# Designing a minibinder for 7,8-dihydroneopterin aldolase

The target is 7,8-dihydroneopterin aldolase from a Flavobacteriales bacterium.

Target sequence: MAKILIENIQFFVKIGHLEVEHRVGNRIRLDVSFETDTRHAEETDELSDTVDYKAVFDVLKAQSEKPSKLIEHMARRMFDALVNGFPNASQWELKLAKLNPPVNGRVDQVSIVLKSGG

Starting binder: DEEDLDMQLEVEEDGGRRVLTLRVRDKDGNRLRVRIYLDNGKLNKRLIDRAIEKAKKKYKHPSEKVFEEVREILDLYRKYYQ

The predicted pose of the binder on its target:
């Protein structure tokens, strides 16, 4: 088993409970990791022998195009799509960070981390 | 409604100062960008007035309705983000 990380994925999405947040959007950062058996691909150098990280990115991109009010909701939708979409991957972890949140103060980001079994 | 604007607002640091950037695109693909250096980290009415006036001189295609929406968004920023 190896761990694959896809880091600093950025999308501009409609997320938040305030109307203005859906009018102007917000940048999010995603960091995702999973475990899969890469030993066959390590020898064959064939994409079909591993979990394609571009396919993982595309799932996240598709989910990001649907608005949510809560970071919990968007993160859960993304997480479930990953778990359901890649049966050969396990031990998923997804961090979703909402940048420059509207909290009447200086906060760089607010984040949620979802992980398998956890 | 059918003329809703696609807007993106970001705040970044530039040389120790915070900069608000509002990017606007209409349904026809026309674009404008408003960039405001915040005053001690804050957006005030004077900065909004100056930004709108500057944008009207620079961009001749947007309707007055577009500039009204830009002003509304900047006012909402003052209310919820600072």
């Amino acid at each position: 088993m190896a761990k694959i990380l896809i880091e600093n994925i950025q999308f501009f999405v409609k997320i938040g409970h305030l109307e203005v947040e859906h009018r102007v959007g917000n940048r999010i950062r995603l960091d995702v990791s999973f475990e899969t058996d890469t030993r066959h691909a390590e020898e064959t150098d064939e994409l079909s022998d591993t979990v394609d990280y571009k396919a993982v990115f595309d799932v996240l991109k598709a989910q990001s195009e649907k608005p949510s009010k809560l970071i919990e909701h968007m993160a859960r939708r993304m997480f479930d799509a990953l778990v359901n979409g890649f049966p050969n991957a396990s031990q998923w972890e997804l961090k979703l960070a909402k940048l420059n949140p509207p909290v009447n103060g200086r906060v760089d980001q607010v984040s949620i981390v979802l992980k398998s079994g956890g | 409604d059918e003329e809703d604007l696609d807007m993106q607002l970001e705040v970044e640091e530039d040389g120790g100062r915070r900069v608000l950037t509002l990017r606007v695109r209409d349904k026809d693909g026309n674009r404008l960008r408003v960039r405001i250096y915040l005053d001690n980290g804050k957006l005030n009415k004077r900065l909004i007035d100056r930004a709108i006036e500057k944008a009207k001189k620079k961009y001749k295609h947007p309707s007055e309705k577009v500039f009204e929406e830009v002003r509304e968004i900047l006012d909402l920023y003052r209310k919820y983000y600072q």

Nothing here was measured: all structures and outcomes are computed predictions.

## Helix 2 and the edge of strand 1

Trial 1 is R78V, which is predicted to bind the target better than the starting design. Neither arginine nor valine at this position in the binder's helix 2 keeps a steady contact with the target, so the interface does not explain the gain. R78V is carried forward into the baseline, the best design so far.

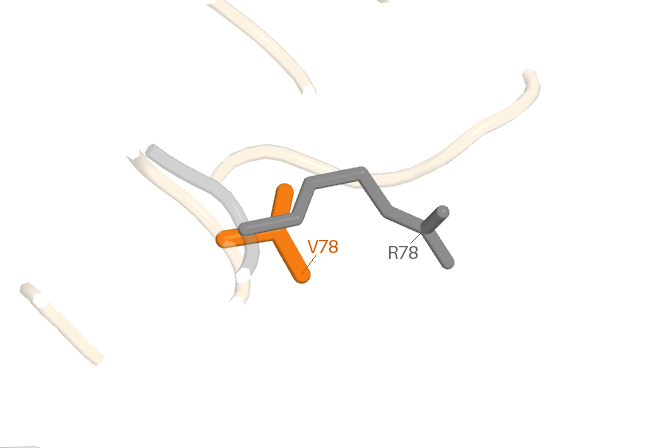
R78V, with no target residue near enough to draw; close-ups show old side chains in gray, new ones in orange and target residues in blue. Each close-up shows one of several predicted models, with close polar atoms joined by dashes; only those that persist from model to model count as bonds in the text.

Trial 2 makes the substitution V11N, and the binder's predicted hold is neither tighter nor looser. Both side chains rest against target N100, so this strand 1 position seems to tolerate a small polar residue. The baseline keeps valine.

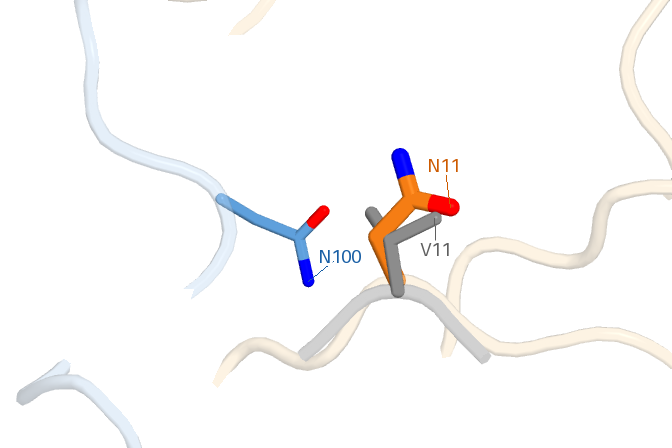
V11N beside target N100.

In trial 3, Q8I makes the predicted interaction weaker than the baseline's. Isoleucine lies against target F12, as glutamine does, but neighboring binder L9 loses its backbone hydrogen bond to target V24. A hydrophobic side chain looks suited to phenylalanine, yet it may shift the strand.

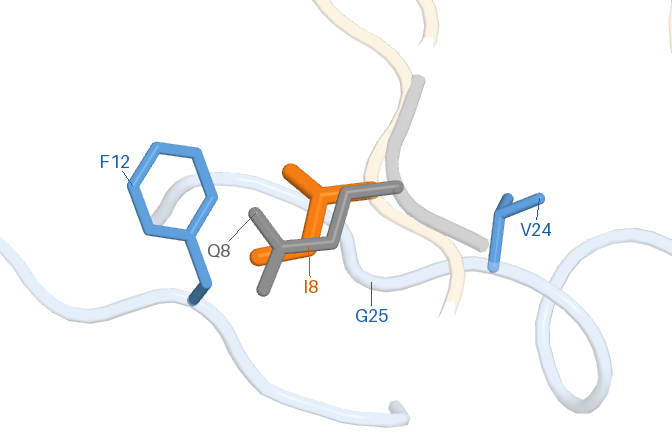
Q8I with target F12, V24 and G25.

Trial 4 sets M7L+R18E against the baseline, and predicted binding favors the baseline. Binder M7 only grazes target R23, V24 and G25, whereas leucine settles against the first two and forms a backbone hydrogen bond with G25. On binder strand 2, E18 replaces a like-charge encounter with target R106 by a salt bridge. Both changes look helpful, so the contacts leave the loss unexplained.

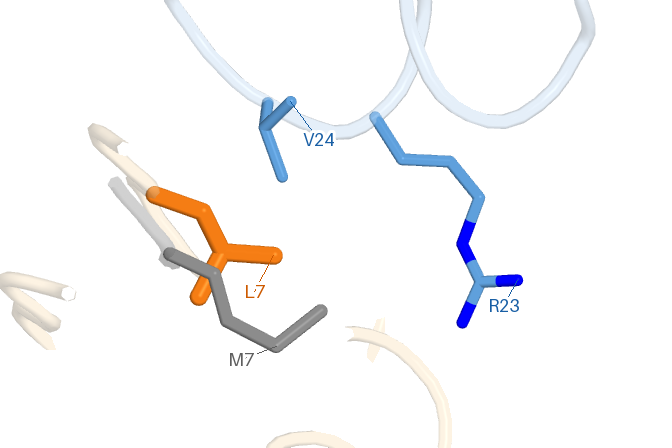
M7L with target R23 and V24.

## The binder's contacts around target R23 and F12

Trial 5, E69K+E72R, is predicted to bind far worse. Both helix 2 glutamates form salt bridges with target R23 in the baseline. K69 has no steady partner, and R72 pairs with target E19 but brings positive charge close to R23. Strand 1 also trades its backbone bond to target V24 for bonds to G25. Reversing the charges around R23 is the likely cost, though neither substitution is tested alone.

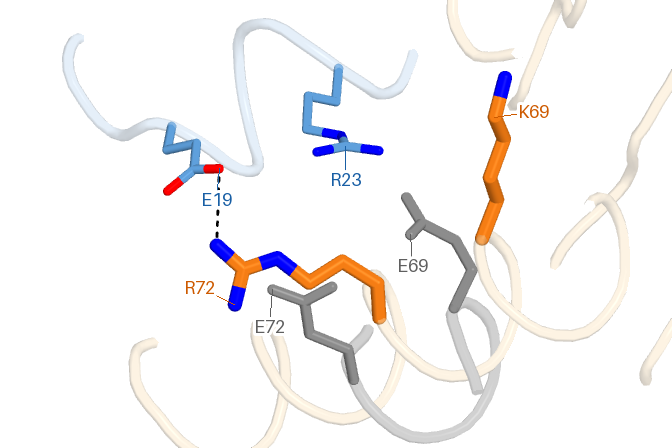
E72R and E69K with target E19 and R23.

Trial 6 introduces E10Y+I73Q, and the predicted hold is much looser. In the baseline, binder E10 touches target F12 and forms a salt bridge with R27, while binder I73 leans on target R23 and V24. The variant cannot be placed reliably, so its contacts are unknown. Losing either the charge or the hydrophobic surface could be responsible.

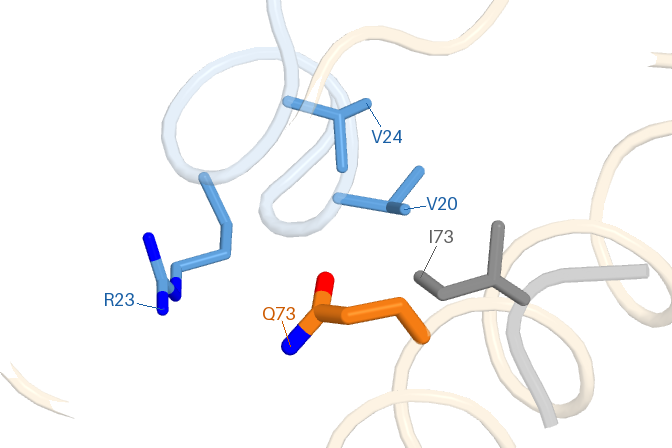
I73Q with target V20, R23 and V24.

In trial 7, Q8L greatly weakens the predicted interaction. Leucine still meets target F12, but binder V11 loses contact with target N100, and binder K79 loses its backbone hydrogen bond to target N104. As with isoleucine, the losses appear elsewhere, suggesting that position 8 influences how the binder sits.

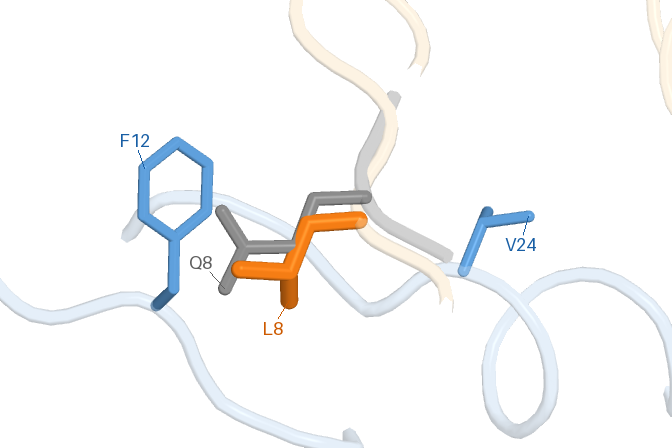
Q8L with target F12 and V24.

Trial 8 compares M7Q+Q8M+E69N with the baseline, and the predicted advantage goes to the baseline. Binder Q7 lies more fully against target R23 and V24 than methionine does, and M8 keeps the contact with F12. N69 reduces a salt bridge with R23 to a hydrogen bond. Binder I73 also loses R23, while Y80 gains target V20. Replacing Q8 or neutralizing E69 could each account for the decline.

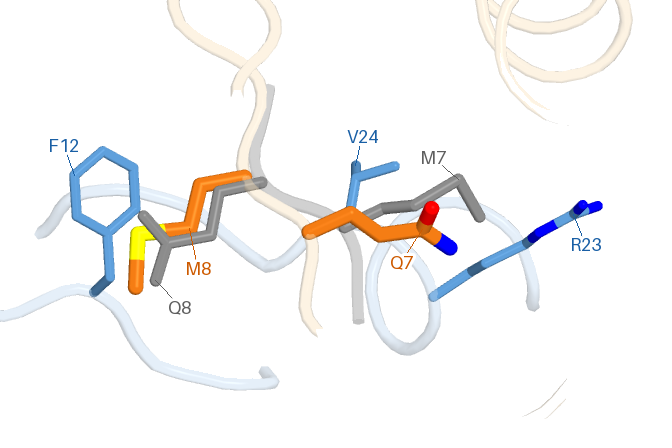
M7Q and Q8M with target F12, R23 and V24.

## The binder's tail and the target's proline loop

Trial 9, M7W+V11Q+Y81S, is predicted to bind far worse. No dependable placement emerges for this variant. Serine removes the ring that lies against target P101 and P102, tryptophan adds bulk near target V24, and glutamine lengthens the side chain facing target N100. Their effects cannot be separated.

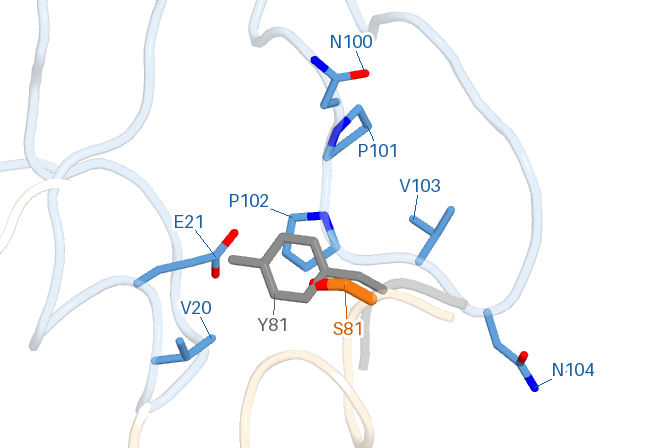
Y81S with target V20, E21 and N100 through N104.

Trial 10 makes the single substitution Y81H, leaving the predicted hold about the same. Histidine gives up target P101 but keeps P102, touches N100 and hydrogen-bonds to its backbone, and adds a backbone bond with target G105. Binder Y80 gains target V20, while I73 loses R23. A smaller polar ring apparently serves here too, but the baseline retains tyrosine.

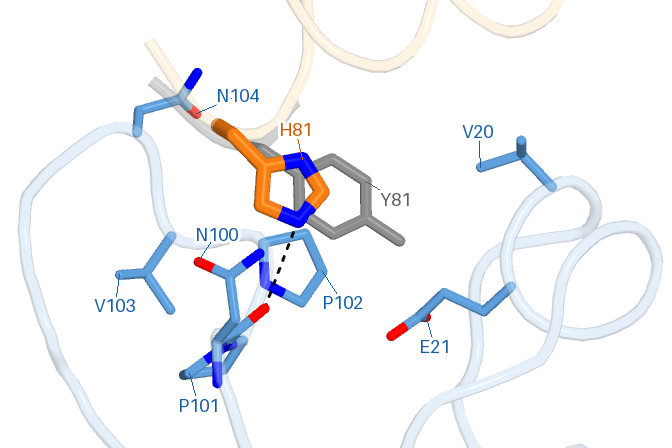
Y81H with target V20, E21 and N100 through N104.

## Strand 1 and helix 2 around target V20 to R27

In trial 11, L9K+E10D makes the predicted interaction stronger. Binder L9 touches target V24 and bonds to its backbone. K9 instead makes a backbone bond with target G25 and hydrogen-bonds to N26 and the backbone of N100. The shorter D10 keeps the F12 contact and the R27 salt bridge, and also nestles against R27.

The binder seems to reseat: M7 gains a backbone bond with target G25, and Y77 reaches target V20 and P102. Binder E72 loses its bridge to R23, and K79 and Y80 lose their bonds to target N104. Lysine's reach to polar partners is a plausible benefit, but the credit belongs to the pair, and both join the baseline.

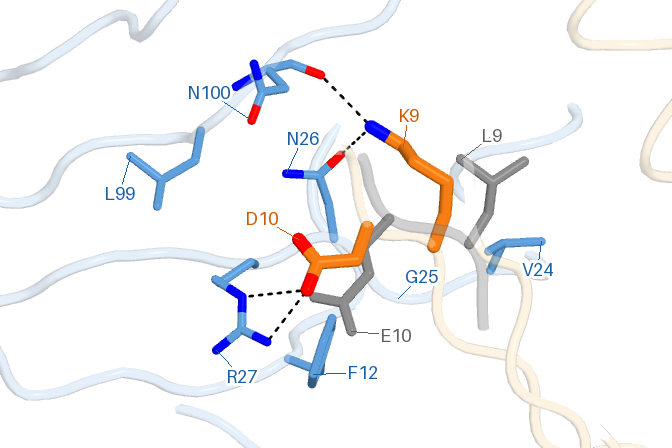
L9K and E10D with target F12, V24 through R27, L99 and N100.

Trial 12 pits Q8E+K9L+D10E against this baseline, and predicted binding favors the baseline. Binder E8 still touches target F12, but restoring L9 and E10 restores the earlier arrangement. The bonds to target V24 and N104 and the bridge from binder E72 return, while the bonds to target G25, N26 and N100 and binder Y77's contacts disappear. This supports the K9 and D10 pairing, although Q8E may contribute to the loss.

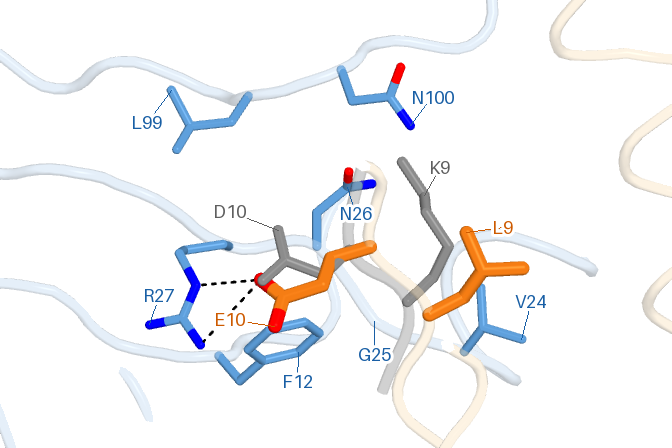
K9L and D10E with target F12, V24 through R27, L99 and N100.

Trial 13, K9M+L76E+Y77L, is predicted to bind far worse. Like leucine, binder M9 returns to target V24 and lacks lysine's hydrogen bonds. E76 puts a charge where leucine meets hydrophobic target V20, and L77 keeps V20 but loses P102. Among other shifts, binder I73 loses target V24 and Y80 loses V103. Any of the three substitutions could be costly.

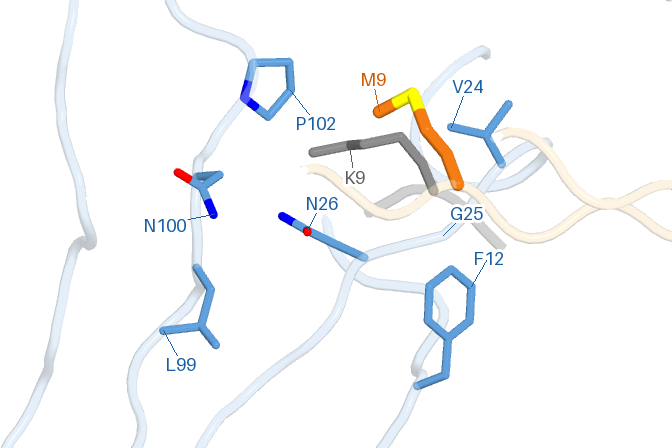
K9M with target F12, V24, G25, N26, L99, N100 and P102.

Trial 14 introduces Y77W, and the predicted hold is looser. Binder Y77 spans target V20 and P102, whereas tryptophan touches V20 and V24. The larger ring may fit less well because it no longer links the target's helix to its proline loop.

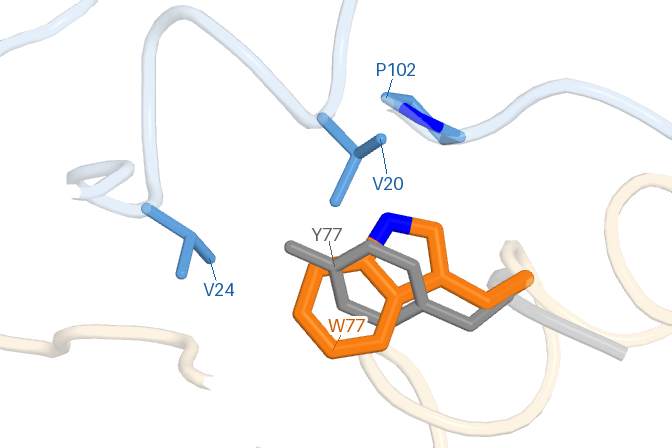
Y77W with target V20, V24 and P102.

## The rim of the interface

In trial 15, V11I+R33E+K79E strengthens the predicted interaction. Binder I11 meets target N100, as valine does. Position 33, on strand 3, has no steady target contact before or after, and position 79, in the tail, only brushes target N104 either way. Elsewhere, binder Q8 gains a hydrogen bond to target R27, E72 regains R23, and Y81 gains P101. The backbone bonds to target G25 and binder D10's contact with F12 are lost. Added negative charge may suit this arginine-rich surface, but no substitution is isolated. All three are carried forward.

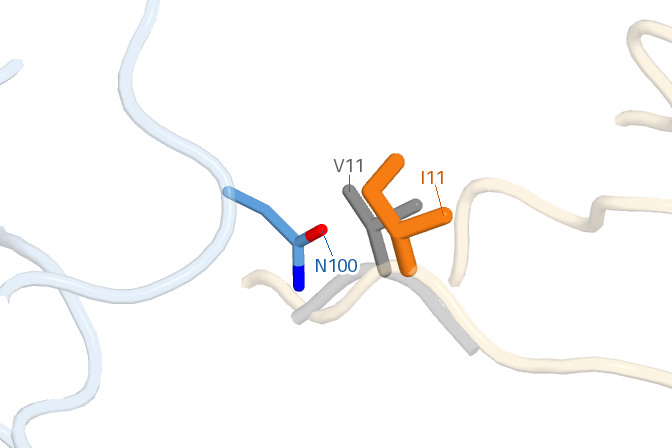
V11I beside target N100.

Trial 16 sets E2R+G41D+D75N against the baseline, which has a large predicted advantage. Binder E2 and G41, in loops, and D75, in helix 2, have no steady target contacts, yet the variant yields no trustworthy complex. The contacts offer no explanation; an effect on the binder's own fold is possible.

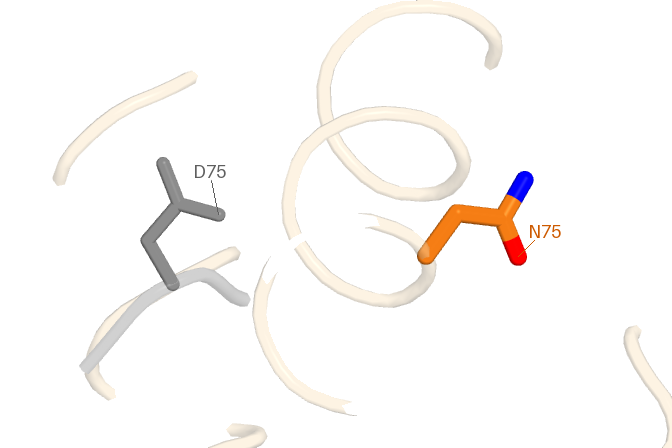
D75N, with the variant overlaid on the earlier design's pose and no target residue near enough to draw.

## What the target wants from a binder

The best design comes from trial 15 and carries L9K+E10D+V11I+R33E+R78V+K79E. It is predicted to bind far better than the start, with a confidently modelled interface.

Final binder: DEEDLDMQKDIEEDGGRRVLTLRVRDKDGNRLEVRIYLDNGKLNKRLIDRAIEKAKKKYKHPSEKVFEEVREILDLYVEYYQ

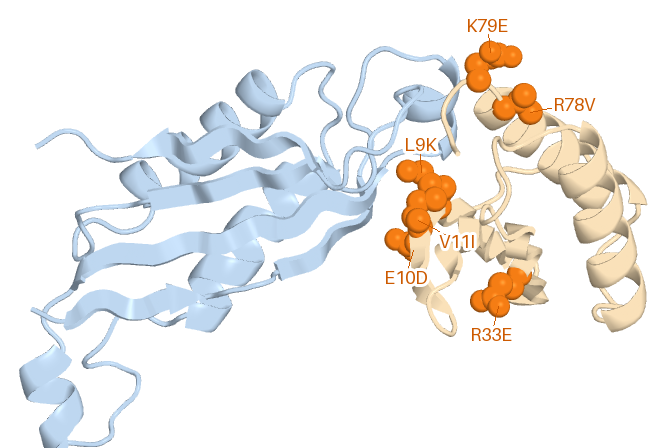
The final complex, with the target pale blue, the binder pale orange and side chains that differ from the start as orange spheres.

On binder strand 1, the predictions favor glutamine at 8 against target F12 and R27, and lysine at 9, bonding to target N26 and N100, paired with aspartate at 10 facing R27. Position 11 accommodates valine, asparagine or isoleucine beside N100.

On helix 2, they favor acidic side chains near target R23, notably E72, and hydrophobic I73 and L76 over target V24 and V20, though this evidence comes from combined substitutions. Tyrosine at 77 is preferred to tryptophan. In the tail, Y80 covers target L18, P102 and V103, and a ring at 81, tyrosine or histidine, meets the proline loop.

The predictions argue against aliphatic residues at binder positions 8 and 9, positive charge facing target R23, and stripping hydrophobic or aromatic surface from the helix and tail. They also caution against judging a substitution by its own contacts, since changes away from the target accompany both gains and losses.